# Reshaping a minibinder for the transcriptional regulator ImmR

This site on ImmR, a helix-turn-helix transcriptional regulator from Clostridia, poses a problem of mixed chemistry. Nonpolar side chains lie among acidic and basic ones, so a binder must cover greasy surface while accommodating charges of both signs. All structures and binding outcomes here are predictions from modeled complexes, not measurements.

Target sequence: MSVGDHIKNARKSVGMTQKELAEKCGAAEITIRQYESNKREPRNDQLMKIARILNVELYDLLGYTAPEQKEHVQKARSQVLQDRMAEREKKTVSLETQITRSQETVLQYMESLNGNGQAEAIRLVELLTKIPEYKKERK

Starting binder, 93 residues: SNKEEIIYKLSYAEVVLQEIIEAKENGEPIDELLEEFKNIAKKYYGLTEEEVKEFDSILKTIKKYIENGDYKEAKELMLLFIHRVLKSKIKRQ

Folding the sequences together gives this model.
Amino acid sequence: MSVGDHIKNARKSVGMTQKELAEKCGAAEITIRQYESNKREPRNDQLMKIARILNVELYDLLGYTAPEQKEHVQKARSQVLQDRMAEREKKTVSLETQITRSQETVLQYMESLNGNGQAEAIRLVELLTKIPEYKKERK
Amino acid sequence: SNKEEIIYKLSYAEVVLQEIIEAKENGEPIDELLEEFKNIAKKYYGLTEEEVKEFDSILKTIKKYIENGDYKEAKELMLLFIHRVLKSKIKRQ
């Protein structure tokens, strides 16, 4: 079914004439007739307004909420939420792993230094912590 | 199926936009989040150069809707844009 068919069905379901819908939209009656016959496509703002006037969701006018498809829409939303939560968790784990690798690398360098070298490395790291640009921003 | 993939891709945009709305309600700036979504959307939906230009304009309007608390309008405008992009790709095949 087309967008025009969905507009017509929604309009009839609330008992509204084409003239009444046109008046509420600020459009000519012929314009509503052209929408419903698919001779003219509503602009975004008009389609959004028609959805409000007819008290339906925009998904309904686009044909995504037929009864057998409502479950698919809810399932898709739930799956998207799960996928995005998993992506955030992977990003967090990857960042934590990267911090660990940096720490391991520093320990490897420290092990290659004698006691004087290790003391100097600690002093250099301490100096870096006093530079505001190098401090962590999170508290 | 092809219809389930389309519904998933539409739902993706709605979910991302809802996350941006929640960030705004928590007092967080949303400009970077909208820019990040635009960059993801270029690749994810395969936007043409003309569609990217339209998306830039639409995102400015969506930002204004979000800042004014007009969240339903923001979601609807996004839905309409993505719907037309996905429909145009089907016709080109």

At the start, binder helix 1 runs along the target from Y59 and the Y64 loop to R88, while helix 4 covers target N44, M48, R52, L58 and L62. Each candidate makes swaps in the reference, the best design so far, and is compared with it. Swaps carry forward only when a candidate becomes the reference.

## N2->K/Q18->E

Neither N2 nor Q18, both in binder helix 1, keeps steady contact with the target. Modeled against the target, this variant shows about the same affinity. E18 forms a salt bridge with target R77, while K2 stays unengaged. The new ion pair may only repay the cost of shedding water.

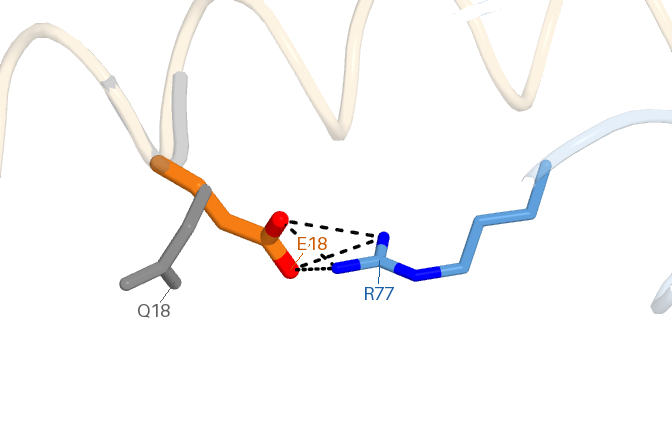
Q18->E beside target R77, with the old side chain gray, the new one orange and target residues blue. Here and below, any dashes link polar atoms that lie close in one sampled model; the text follows the consensus of the predictions, so the two can differ.

## K3->R/H83->Y

Binder K3 in helix 1 rests on target Q69, and H83 in helix 4 lies against target L62 and Y64, hydrogen bonding to the latter. In the modeled complex, the pair enhances affinity and becomes the reference.

R3 forms a salt bridge with target E68, contacts Y64 and hydrogen bonds to the G63 backbone. Y83 keeps the histidine's packing without its hydrogen bond. Arginine's broad guanidinium group may help by engaging loop and helix together, though neither swap is tested alone.

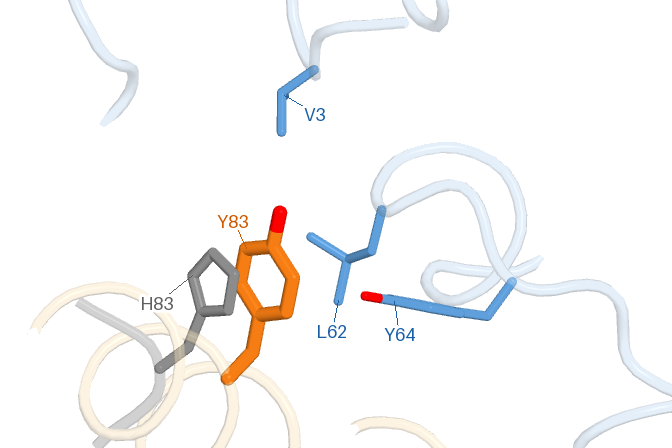
H83->Y with target V3, L62 and Y64.

## K72->Y/K87->W

In helix 4, binder K72 pairs with target E57 near R52, while K87 has no steady partner. The short version: much worse predicted binding. The binder cannot be placed reliably, so its new contacts are unknown. Losing the charge that faces E57 is a plausible cause, but the bulky tryptophan may contribute.

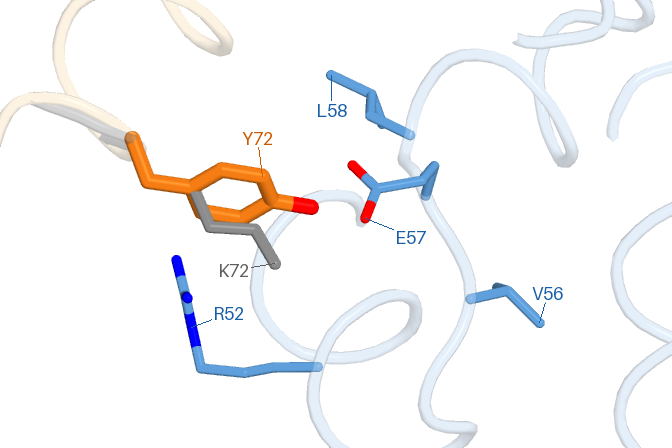
K72->Y laid onto the reference pose, with target R52, V56, E57 and L58.

## I40->F/R84->F

Binder I40 in helix 2 touches target D83 and E87. Binder R84 in helix 4 pairs with target E41 and hydrogen bonds to N44 and the P42 backbone. Against the target, the variant shows a predicted loss in affinity.

F40 has no lasting contact, F84 lies on target E41 and L47, and the binder shifts, breaking R3's contacts. A phenyl ring cannot replace arginine's polar bonds, which probably accounts for part of the loss.

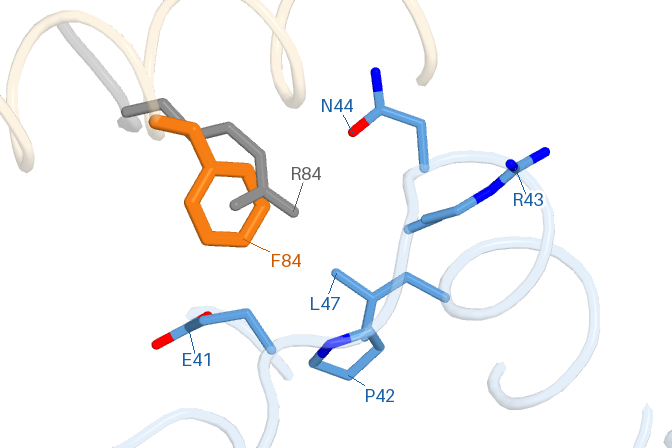
Binder R84->F with target E41, P42, R43, N44 and L47.

## E14->Y/L79->M

Binder E14 in helix 1 hydrogen bonds to target Y59 and Q69, and L79 in helix 4 sits against target L58, Y59 and L62. In the computed complex, the change is roughly affinity-neutral. Y14 meets target V73, and M79 only grazes target L58, Y64 and Q69. New aromatic packing may offset the lost interactions.

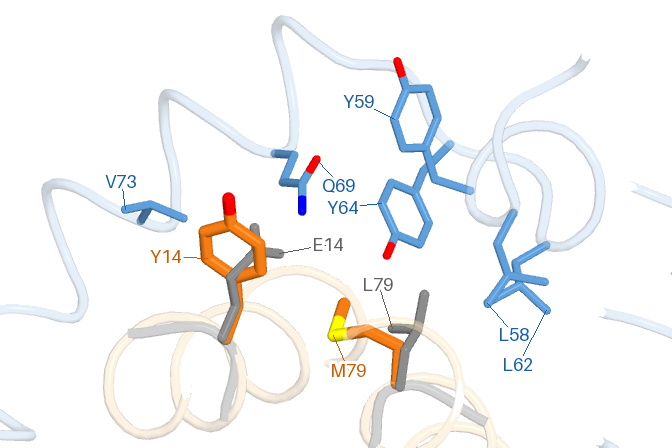
E14->Y/L79->M with target L58, Y59, L62, Y64, Q69 and V73.

## I6->M/K72->N

Binder I6 in helix 1 leans on target Y64, and K72 pairs with target E57. In short, binding is expected to be far worse. Neither new residue holds a contact, and binder E36 loses its packing against target R84 and R88. Another large loss without K72 suggests that its charge matters, though again a second swap accompanies it.

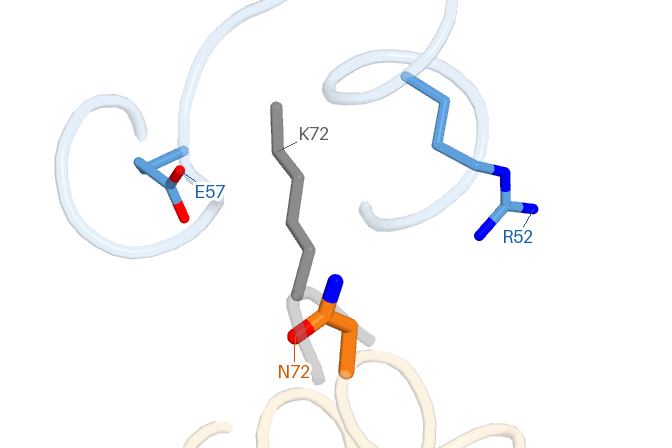
K72->N with target R52 and E57.

## S11->V/Y83->R

Binder S11 in helix 1 hydrogen bonds to target Q69 and touches H72 and V73, while binder Y83 covers target L62 and Y64. Modeled against the target, this variant loses affinity.

The binder moves, placing V11 against target A76, R77 and V80 and undoing R3's contacts. R83 pairs with target E41 and still touches L62. Branched valine may fit poorly where serine sat, favoring a different alignment of the helices.

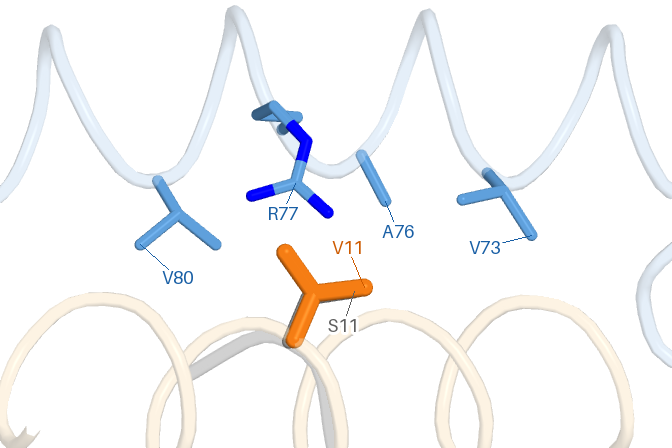
S11->V with target V73, A76, R77 and V80, the old binder laid onto the new pose.

## R3->W/I6->V

Binder R3 engages target G63, Y64 and E68, and I6 also touches that tyrosine. For the modeled complex, the change sharply reduces affinity. The pose shifts, W3 settles on target Q69, and V6 has no steady partner. Tryptophan's bulky, uncharged ring probably cannot hold the loop as arginine does.

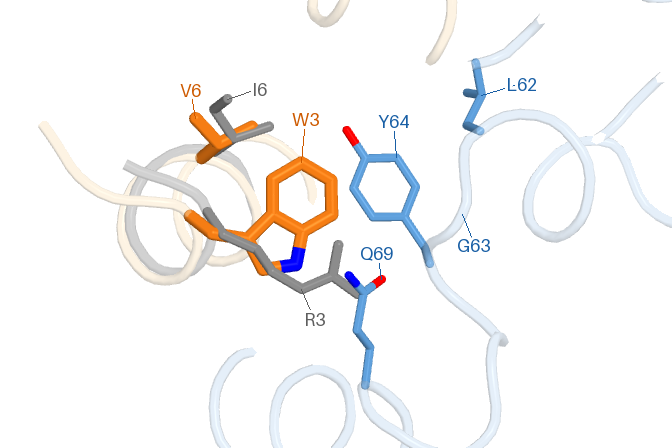
R3->W/I6->V with target L62, G63, Y64 and Q69, the old binder laid onto the new pose.

## E36->D/R84->K

Binder E36 in helix 2 forms salt bridges with target R84 and R88, while the binder's own R84 holds target E41, P42 and N44. The short version: worse predicted binding.

D36 pairs with target R88 and K91 but sits near the like charge of E87, and K84 merely brushes target N44. Both swaps preserve charge, so reach and hydrogen bonding geometry seem to matter too.

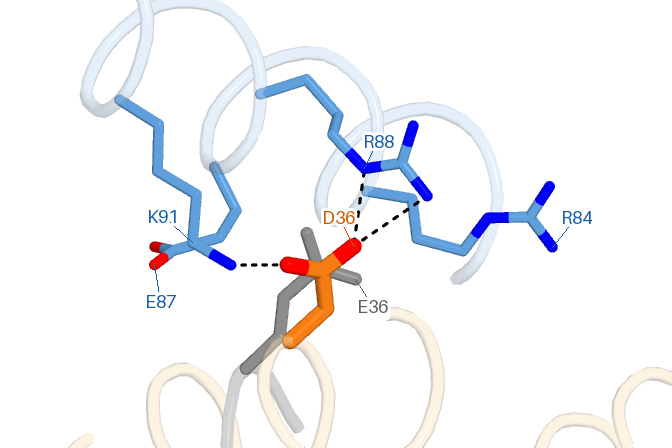
E36->D with target R84, E87, R88 and K91.

## Y12->L/E36->R

Binder Y12 in helix 1 spans target Q79, V80 and D83, hydrogen bonding to the aspartate, and E36 pairs with target R84 and R88. Against the target, the variant shows a large computed loss in affinity.

L12 touches only target A76 and Q79. R36 finds target E87 but approaches the positive target R84. Charge repulsion and the missing tyrosine hydroxyl may both contribute.

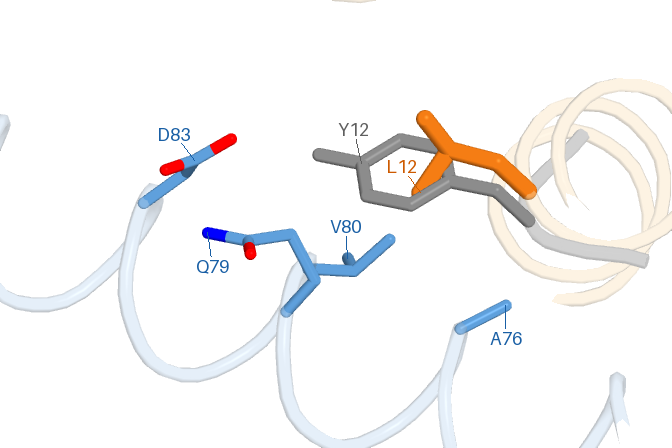
Y12->L with target A76, Q79, V80 and D83.

## L80->N/R84->Y

In helix 4, binder L80 nestles against target N44, M48 and L58, and R84 bonds to target E41, P42 and N44. For the complex, this change is predicted to reduce affinity greatly. No dependable pose emerges. A polar amide probably suits the greasy patch poorly, and tyrosine cannot retain the salt bridge.

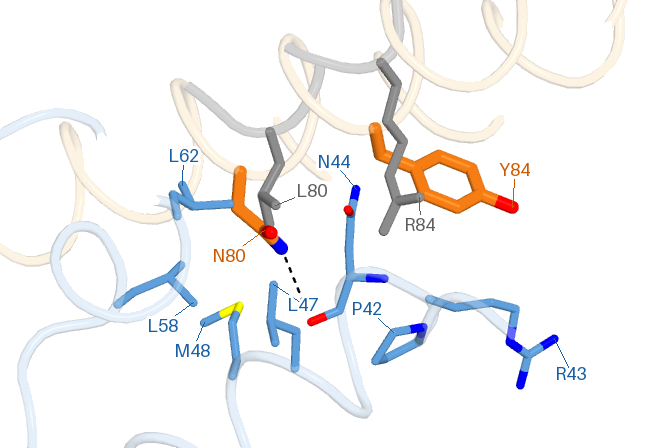
L80->N/R84->Y with target P42, R43, N44, L47, M48, L58 and L62.

## S11->N/Y12->R

Binder S11 and Y12 hydrogen bond to target Q69 and D83, respectively. In brief, the prediction is weaker binding. N11 only skims target P67 and H72. R12 pairs with target D83 and touches A76, Q79 and V80, but binder L-shaped packing along this stretch loosens as I7 leaves target H72 and V15 leaves V73. The added salt bridge apparently cannot make up for a less well seated helix.

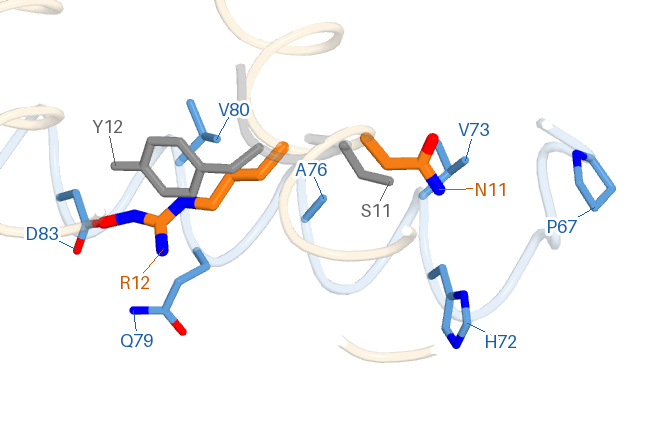
S11->N/Y12->R with target P67, H72, V73, A76, Q79, V80 and D83.

## V15->D/L33->Y

Binder V15 in helix 1 fits among target V73, R77 and V80, while L33 in helix 2 just reaches target R88. Modeled against the target, the variant suffers a large loss in affinity. Its placement is too uncertain to assign contacts. Burying a carboxylate between valines is a likely penalty, although the tyrosine's effect cannot be separated.

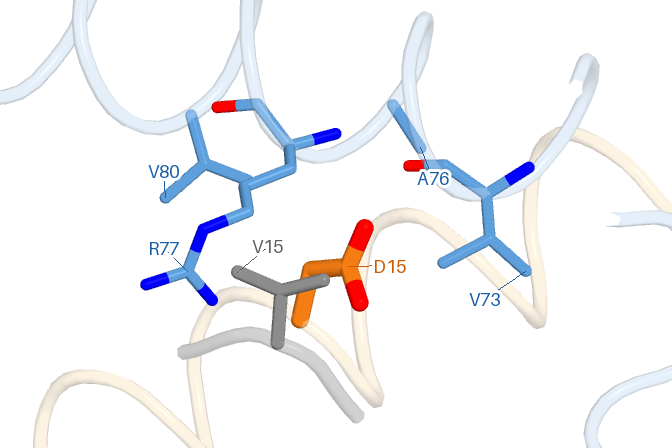
V15->D with target V73, A76, R77 and V80.

## L10->P/E73->R

Binder L10 in helix 1 touches target Y64, and E73 in helix 4 lies on target M48 and pairs with R52. In the modeled complex, the change reduces affinity.

Both positions keep their packing, but R73 now faces the like charge of target R52, and binder R3 loses its contacts. Repulsion may combine with strain from proline, which lacks the backbone hydrogen that a helix uses.

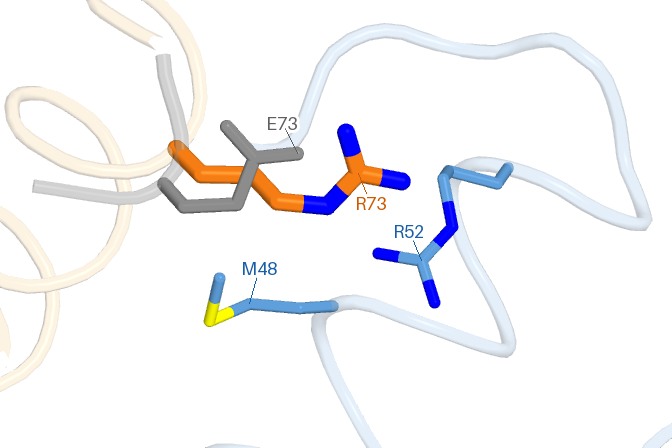
E73->R with target M48 and R52.

## R3->H/I7->Q

In helix 1, binder R3 holds target G63, Y64 and E68, and I7 touches target Y64, E68 and H72. The short version: little predicted change.

H3 keeps the loop contacts without the salt bridge. Q7 contacts target Y64 and T65, hydrogen bonding to the latter's backbone. Holding the loop may matter more than the charge at position 3, or the new bond may compensate.

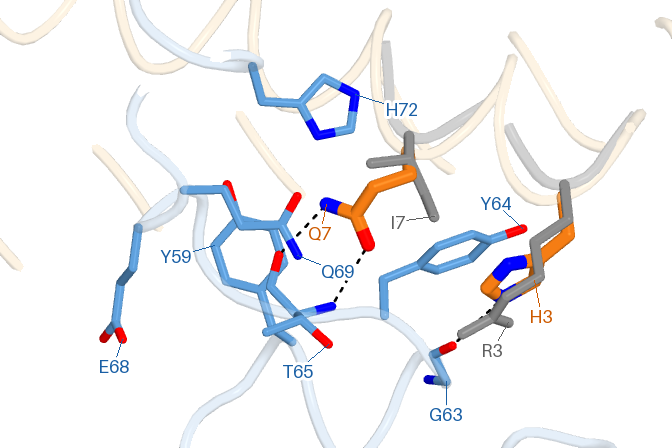
R3->H/I7->Q with target Y59, G63, Y64, T65, E68, Q69 and H72.

## I7->L/Y44->K

Binder I7 lies against target Y64, E68 and H72, while Y44 in helix 2 makes only glancing contact with target D83. Against the target, the variant shows a large predicted gain in affinity and becomes the reference.

L7 keeps isoleucine's partners and adds target Y59 and Q69. K44 forms a salt bridge with target D83. Binder R3 gains a backbone hydrogen bond to target Y64, though I6 and L10 leave that ring. Leucine branches farther from the backbone and may fill the hollow better, while lysine complements the acid. Their separate shares are unknown.

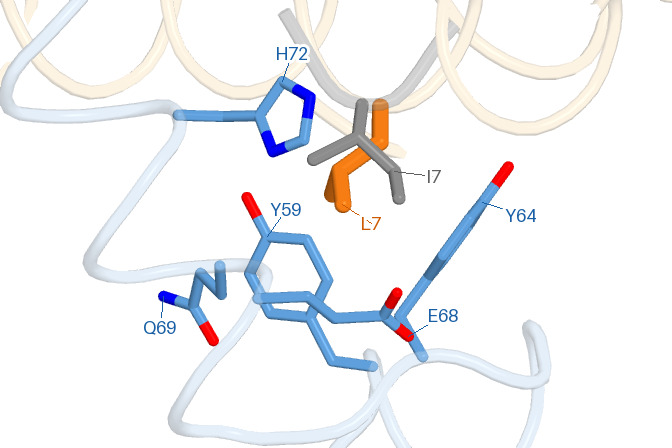
I7->L with target Y59, Y64, E68, Q69 and H72.

## E19->L/P29->D

Binder E19 in helix 1 pairs with target R84, and P29, in a loop, has no steady target contact. For the computed complex, the change is about affinity-neutral, so the reference stands. L19 rests against target R84, and D29 stays unengaged. Packing on arginine's hydrocarbon stem may substitute for the ion pair.

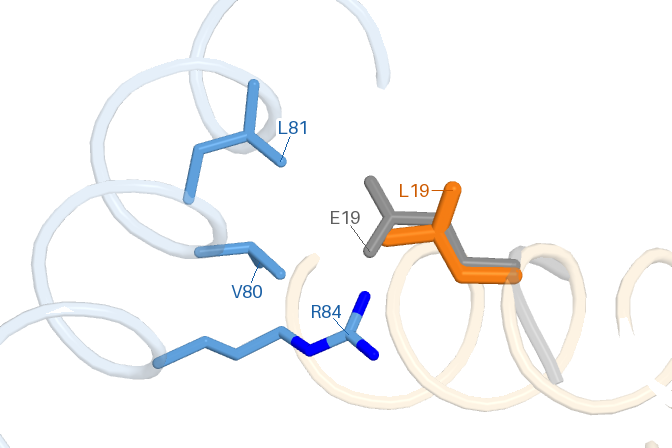
E19->L with target V80, L81 and R84.

## The resulting design

The best design carries K3->R/I7->L/Y44->K/H83->Y. It is predicted to bind far better than the start, with a confidently modeled interface.

Final sequence: SNREEILYKLSYAEVVLQEIIEAKENGEPIDELLEEFKNIAKKKYGLTEEEVKEFDSILKTIKKYIENGDYKEAKELMLLFIYRVLKSKIKRQ

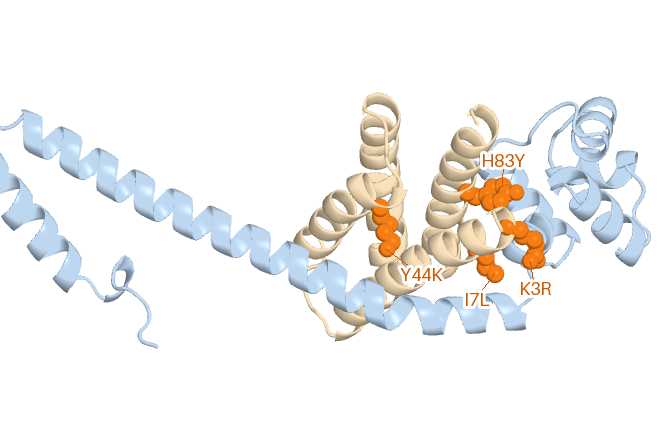
The whole final complex, with the target pale blue, the binder pale orange and side chains that differ from the start as orange spheres.

## What this target wants from a binder

Because the swaps come in pairs, preferences at single positions remain inferences. Along helix 1, the predictions favor a hydrogen bond donor such as arginine at 3 for the target's G63 backbone, and leucine at 7 between target Y59, Y64 and H72. They also favor a small serine at 11, tyrosine at 12 toward target D83, and nonpolar valine at 15 against target V73 and V80.

On helix 2, they favor complementary charges: glutamate at 36 for target R84 and R88, and lysine at 44 for target D83. On helix 4, they favor lysine at 72 for target E57, glutamate at 73 for target R52, leucine at 80 over target M48 and L58, tyrosine at 83 on target L62, and arginine at 84 for target E41, P42 and N44.

Binder positions 2, 14, 18, 19, 29 and 79 appear tolerant of the swaps tried. The predictions argue against removing or reversing the charges at 36, 72, 73 and 84, shortening the side chains at 36 and 84, and placing polar groups at 15 or 80. They also disfavor tryptophan at 3, proline at 10 and larger residues at 11. A new salt bridge does not guarantee better predicted binding, especially when the surrounding packing is disturbed.